Design review of a minibinder against a Cuniculiplasma GTP-binding protein

The target was a GTP-binding protein from Cuniculiplasma, or possibly one domain of it.

Target sequence: MISGRLMWKVSLVGDTESGKSSLISRIVFDSEAGSFINKGLLRKKVSFEDDGKNYHAELIFQEIDGFPDNEKLLAGSSAIIIVVDVTKKLNEGEVTKFIKNSQKKGLLILAANKVDRKYEAVTWKEDLEPMAKKFGLNLYMVSAKQPETVNNMVNGISRLLIGRINGKR

Starting binder, 72 residues: NVEELEELLEEAIELLEKLVKAFLETVEEIIENPGDEDVKKKIKDAKELSKFIVSLIEIILEIIEEIIREKQ

In silico complex, binder last:
Amino acid sequence: MISGRLMWKVSLVGDTESGKSSLISRIVFDSEAGSFINKGLLRKKVSFEDDGKNYHAELIFQEIDGFPDNEKLLAGSSAIIIVVDVTKKLNEGEVTKFIKNSQKKGLLILAANKVDRKYEAVTWKEDLEPMAKKFGLNLYMVSAKQPETVNNMVNGISRLLIGRINGKR
Amino acid sequence: NVEELEELLEEAIELLEKLVKAFLETVEEIIENPGDEDVKKKIKDAKELSKFIVSLIEIILEIIEEIIREKQ
Repeated sequence: MISGRLMWKVSLVGDTESGKSSLISRIVFDSEAGSFINKGLLRKKVSFEDDGKNYHAELIFQEIDGFPDNEKLLAGSSAIIIVVDVTKKLNEGEVTKFIKNSQKKGLLILAANKVDRKYEAVTWKEDLEPMAKKFGLNLYMVSAKQPETVNNMVNGISRLLIGRINGKR
Repeated sequence: NVEELEELLEEAIELLEKLVKAFLETVEEIIENPGDEDVKKKIKDAKELSKFIVSLIEIILEIIEEIIREKQ
């Protein structure tokens, strides 16, 4: 059974300027100011209770530019967050290819980012939901400017990760 | 408590092993195929892996220091 303290590498993939840095800054510093460049390893401690047990995890973040085909940077990932900018047209083929190539490397999550920019959106929830459902991915509609959306994603990922390793630890 | 810290250390070391394996495989691919058009990307990836590895080693050392403090 799971006990004690866990360490989870969380990789964020997505196009340049999809907002990966701002999401990490929100999680780690409770601030959207991704302009503060942190040269050390970005980490967040999370604590939660599940099924009567207390868990403490260190989330350690790695930002990856683009959607690599056979990317060794994903090594050791517990979770991989696929960041899609809703203000850009979805390259469904590229994202689908990445999902197929990466399903064995960790828990895949789909994050539709920049949802605060509604009037600029060209990719909608109804465009993303069929893809998420087809591959069994959880979809999160997030914005670094809306902390509750990011917190909900982090909590959801944490619970999914516990579910995946239950019985192995 | 010390047991929980030792579990965290074990998790961190396991992650480190995976990252070092990935780094060494990347270096091997570069050496074996230096003319590949993606060699520059592989070198960049190796550098990023090395930065993550160094940072993880620092975290591991912090955990070890805490274990030592708890045993004193």

Nothing was tested at the bench, so every structure and every effect on binding described here is a model's prediction.

A22W: a far worse binder, by prediction. In the starting design, which served as the first template, A22 on the binder's first helix lay against target K72. With tryptophan there, the model could not place the binder on the target with confidence, leaving no new contacts to interpret. Alanine fits where two surfaces come very close, and the likely problem was a lack of room for the large indole ring.

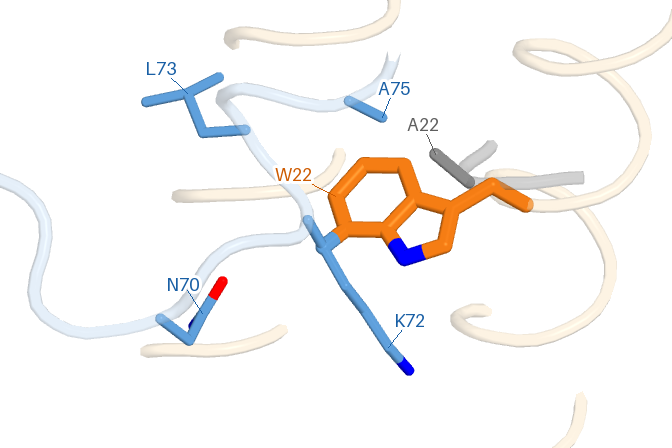
A22W near target N70, K72, L73 and A75, with the old side chain in gray, the new one in orange and the target's residues in blue. The close-ups each come from a single predicted structure, whose polar contacts are dashed; the text follows the consensus of the predictions, so the two can differ.

L8Y was assessed next, and the variant was predicted to perform like the template. Binder L8, on the first helix, rested against the target strand formed by R5, L6 and M7. Tyrosine kept those contacts and added a hydrogen bond to target E58. A hydrogen bond near solvent often just replaces one to water, which may be why this one brought no benefit. The change was not kept.

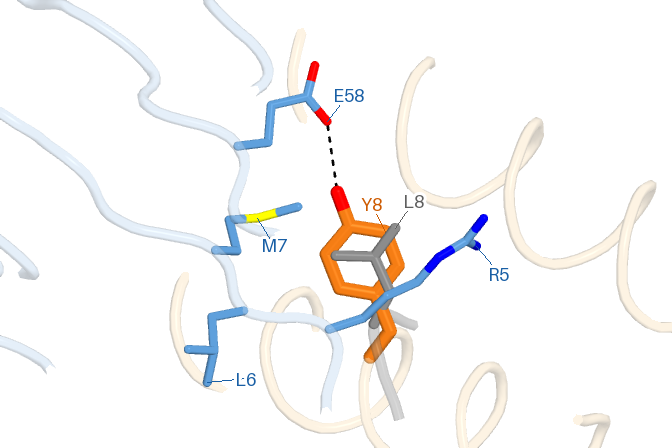
L8Y with target R5, L6, M7 and E58.

For E48I, the computed consequence was better binding. Binder E48, on the second helix, had only grazed target Q62 and L73, whereas isoleucine settled against L73. Binder L49 already touched that leucine, so replacing a carboxylate with a branched hydrocarbon plausibly extended a small hydrophobic patch. This variant became the template.

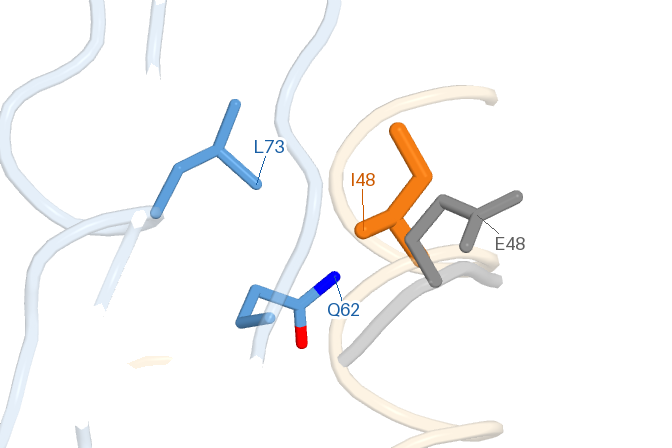
E48I with target Q62 and L73.

With E62D, predicted affinity for the target was maintained. Binder E62, farther along the second helix, formed a salt bridge with target R43, and aspartate formed it too. The long, flexible arginine could apparently meet an acid that was shorter by a carbon. The template kept its glutamate.

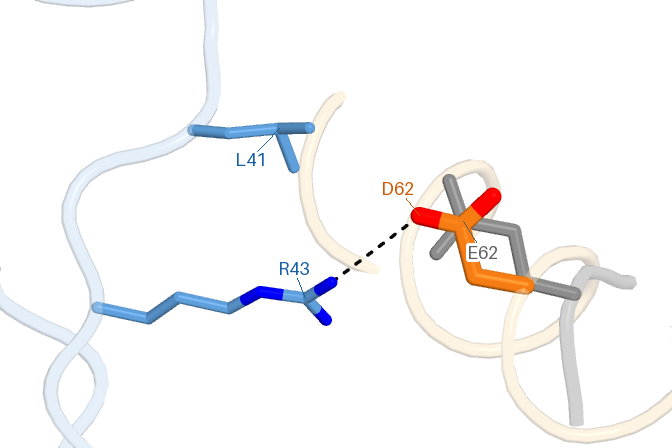
E62D with target L41 and R43.

L56M: no change in predicted binding. Binder L56, on the second helix, had only slight contact with target M7 and L41. Methionine made fuller contact with L41, but binder L19 lost its contact with target A75. The gain and loss may have offset each other, and the change was not carried forward.

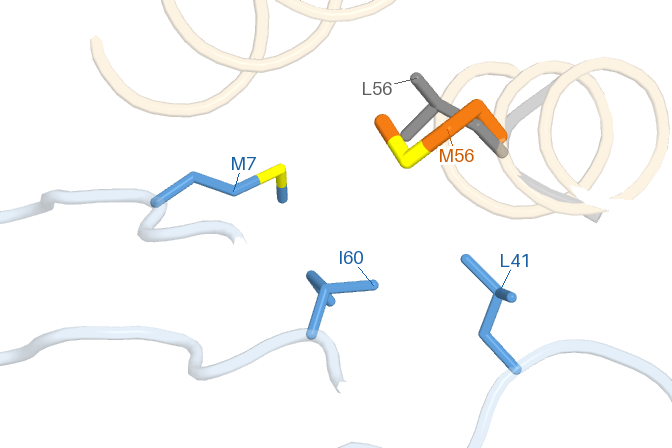
L56M with target M7, L41 and I60.

Assessed together, E4K+K18R+D45K was predicted to underperform the template by a wide margin. In the template, binder E4 brushed target G4 and R5, binder K18 lay against target G76, and binder D45 hydrogen-bonded to target N70 while touching L73. The variant had no reliably modelled placement on the target. Turning two acids into lysines could have caused repulsion near target R5 and K72, and D45K also removed the carboxylate that bonded to N70. No single change could be blamed, and all three were dropped.

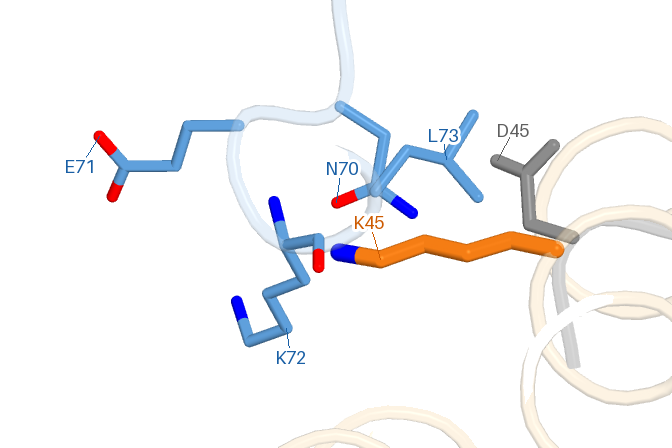
D45K, with the variant laid onto the template's pose, near target N70, E71, K72 and L73.

In the case of L56W, modelled binding worsened. Where the binder's leucine had hardly reached target M7 and L41, tryptophan pressed against target M7 and I60. Binder I59 and I63 also gained contact with M7, and binder E66 gained a salt bridge with target R5. On the first helix, however, binder E11 lost target L6, and binder A12 and L15 lost M7. Since methionine had been tolerated here, the bulky ring probably favored the second helix's contacts at the expense of the first. Leucine stayed.

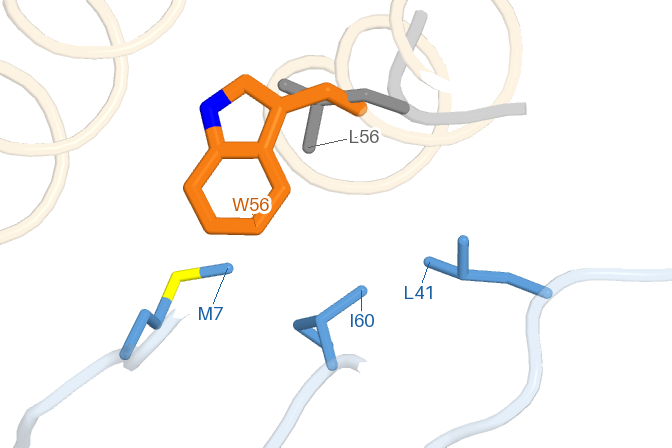
L56W with target M7, L41 and I60.

After E29K, expected affinity was maintained. Binder E29, late in the first helix, had formed a salt bridge with target K72, and the lysine that replaced it made no lasting contact with the target. Binder E25, one helical turn away, took up the salt bridge instead. That backup probably explained why a charge reversal cost so little. The template was unchanged.

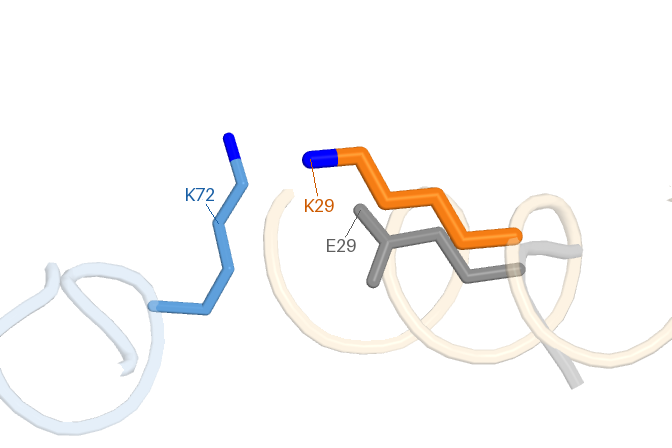
E29K with target K72.

K18W: a worse binder in the model. Binder K18 on the first helix lay against target G76, in a loop, and tryptophan lay against the same residue without finding another partner. The contacts did not explain the decline, though a large hydrophobic ring may have had little to bury itself against beside a glycine. The change was dropped.

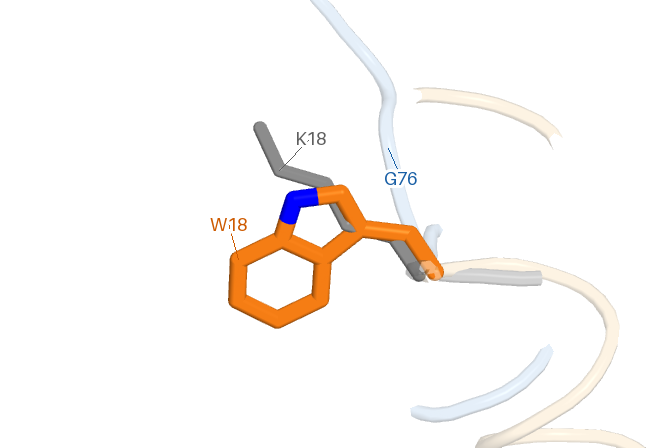
K18W with target G76.

When E4L+A12S+L15F was assessed, its predicted binding fell far short of the template's. All three changes lay on the binder's first helix. Leucine at position 4 reached target I2 and G4, and serine at 12 kept alanine's contact with target M7. Phenylalanine at 15 retained target K9 and G76 but lost M7. Elsewhere, binder L8 lost target M7, binder E11 lost target L6, and binder K18 lost target G76. New contacts from binder L5, I48 and I59, to target R5, Q62 and M7 respectively, evidently did not compensate. The pattern suggested a first helix shifted out of place, although the responsible change was not isolated. None was kept.

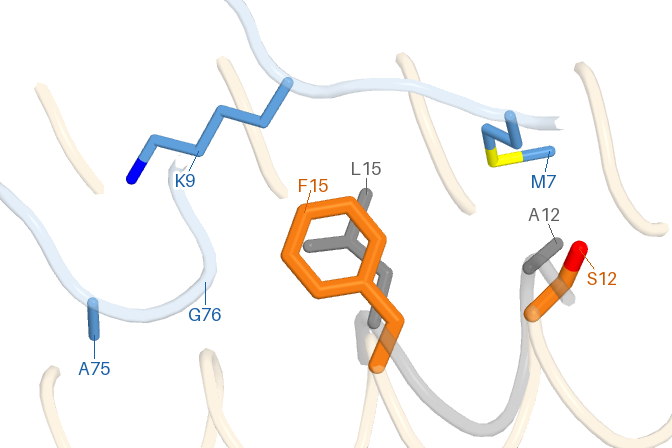
L15F and A12S with target M7, K9, A75 and G76.

For E7D+A12W+F52Y, the predicted result was weaker binding. Binder E7 had hydrogen-bonded to the backbone of target G4, and the shorter aspartate held no steady contact. Tryptophan at binder position 12 reached beyond target M7 to target E58 and I60. Tyrosine at binder position 52, on the second helix, touched target K9, L41, I60 and Q62, as phenylalanine had. Binder L8, E11 and K18 lost the same contacts as in the previous variant. Both variants had enlarged residue 12, so crowding there was a possible common cause, but each carried other changes. The template stood.

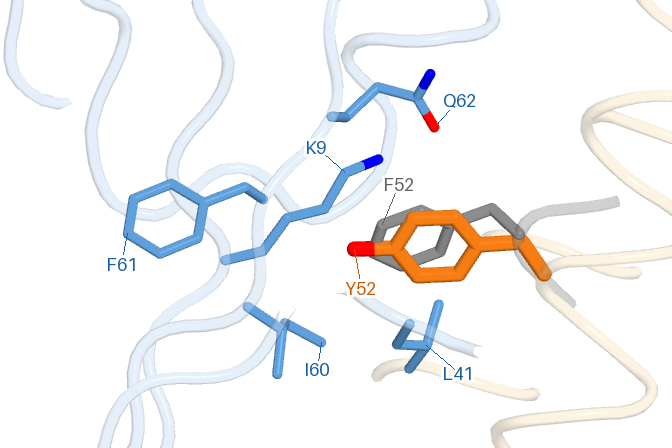
F52Y with target K9, L41, I60, F61 and Q62.

With E25D, computed affinity held steady. Binder E25 on the first helix lay against target K72, and aspartate did the same. The charge was preserved and binder E29 was still available to pair with that lysine, so side-chain length seemed to matter little. The change was not adopted.

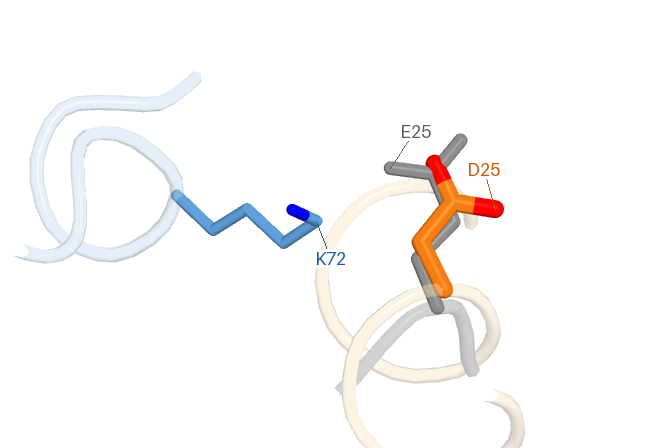
E25D with target K72.

E11Q+A12G+F52Y: a better binder, as modelled. Glutamine at binder position 11 kept glutamate's contact with target L6 and added hydrogen bonds to the backbone of target R5 and M7. Unlike a carboxylate, an amide can both donate and accept hydrogen bonds, which suits an exposed strand backbone. Glycine at 12 scarcely touched target M7 and may have let the helix approach more closely. Tyrosine at 52 kept phenylalanine's neighbors and hydrogen-bonded to the backbone of target I60. Binder E7 also gained a hydrogen bond to target S3, while binder L15 lost target M7 and binder I59 lost target L41. F52Y had also been part of a variant that fared worse, and the credit could not be assigned to any one change. All three were carried into the new template.

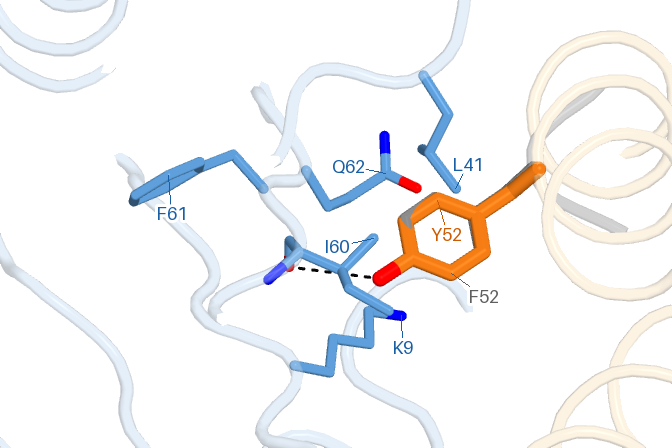
F52Y with target K9, L41, I60, F61 and Q62.

On assessment, Y52N was predicted to outperform the template. Binder Y52 had spanned target K9, L41, I60 and Q62 and bonded to the I60 backbone, whereas asparagine touched only L41. In exchange, binder S55 gained a hydrogen bond to the backbone of target L41, and binder L8 gained contact with target E58. Removing the ring may have allowed the helices to seat better, which would mean that the residue's many contacts had overstated its value. This variant became the template.

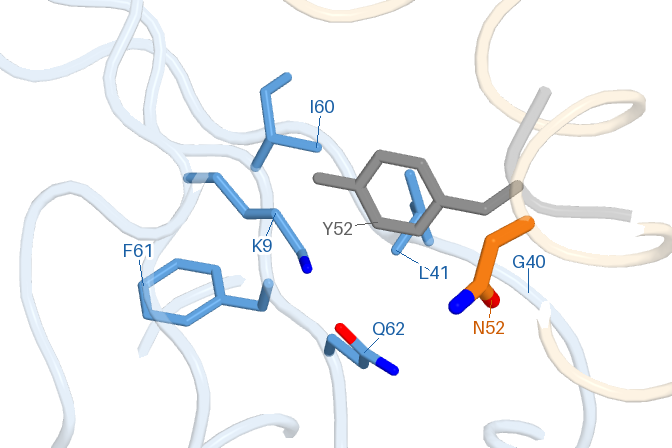
Y52N with target K9, G40, L41, I60, F61 and Q62.

Under K51R, predicted binding held. Binder K51 on the second helix had no consistent partner on the target, and arginine only skimmed target K39 and G40. Exchanging one long, positive side chain for another at the rim of the interface apparently altered little. Lysine was retained.

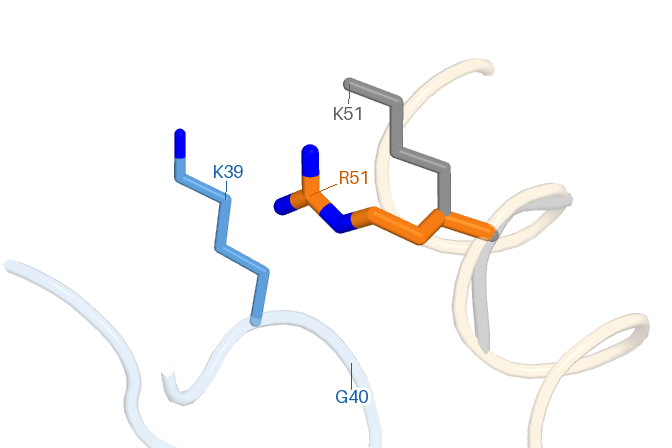
K51R with target K39 and G40.

With E66N, modelled affinity worsened. In this template, binder E66 near the end of the second helix formed a salt bridge with target R5. Asparagine, shorter and uncharged, made no stable contact, and binder I59 also lost its contact with target I60. The salt bridge probably helped hold this end of the helix against the target, and no other acid was seen to take it over. Glutamate stayed.

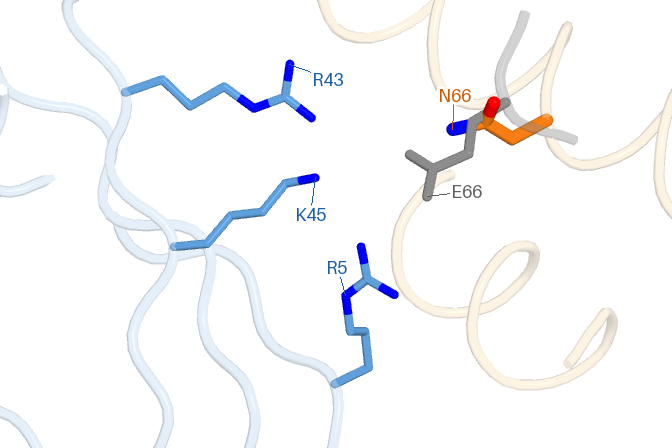
E66N with target R5, R43 and K45.

K18D: no change in expected binding. Aspartate at binder position 18 lay against target G76 just as lysine had. Because opposite charges performed alike while tryptophan had done worse, the position seemed more sensitive to bulk or hydrophobicity than to charge. The change was not kept.

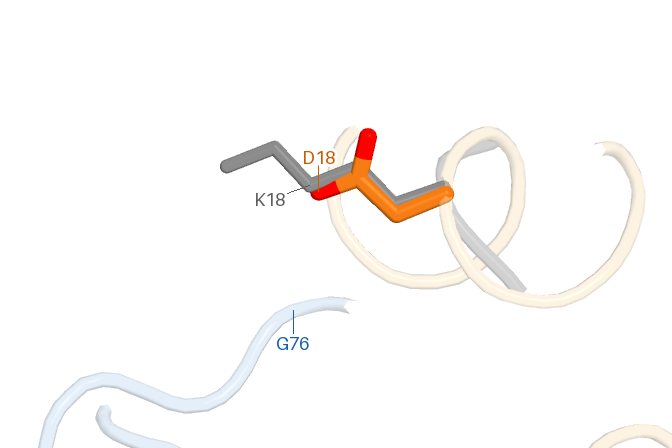
K18D with target G76.

The best design overall was the template that emerged from Y52N. Relative to the starting binder it carried E11Q+A12G+E48I+F52N. It was predicted to bind far better than the start, and its interface was modelled with confidence.

Final binder: NVEELEELLEQGIELLEKLVKAFLETVEEIIENPGDEDVKKKIKDAKILSKNIVSLIEIILEIIEEIIREKQ

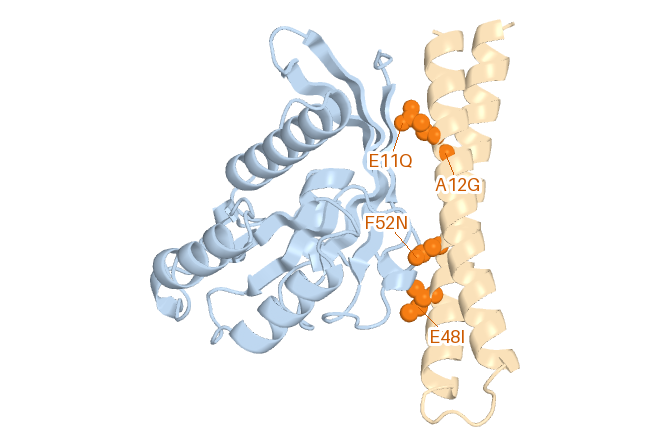
The whole final complex, with the target in pale blue, the binder in pale orange and the side chains that differ from the start as orange spheres.

The predictions favored a first helix lying close along the target strand from R5 to K9. In the best design, binder L8 and L15 provided nonpolar contact, Q11 bonded to the backbone of target R5 and M7, E7 bonded to target S3, and residue 12 was glycine. The glutamine and glycine were supported only as part of a combination. Farther along, binder L19 met target A75, and a small residue was favored at 22, facing target K72. On the second helix, the predictions favored hydrophobic side chains at 48 and 49 against target L73, beside the hydrogen bond from binder D45 to target N70. They also preferred asparagine to tyrosine at 52, with binder S55 bonding to the backbone of target L41.

Around those contacts, binder acids paired with the target's basic residues: E66 with R5, E62 with R43, and E29 or E25 with K72. The clearest case was for keeping E66, while position 62 accepted either acid and positions 25 and 29 each tolerated a change. The main thing the predictions argued against was added bulk, since tryptophan at 18, 22 or 56 lowered predicted binding on its own. They also disfavored the combinations that enlarged residue 12 or put lysines at 4 and 45. Extra contacts were a poor guide to improvement, especially when they came with the loss of the first helix's hold on target L6 and M7.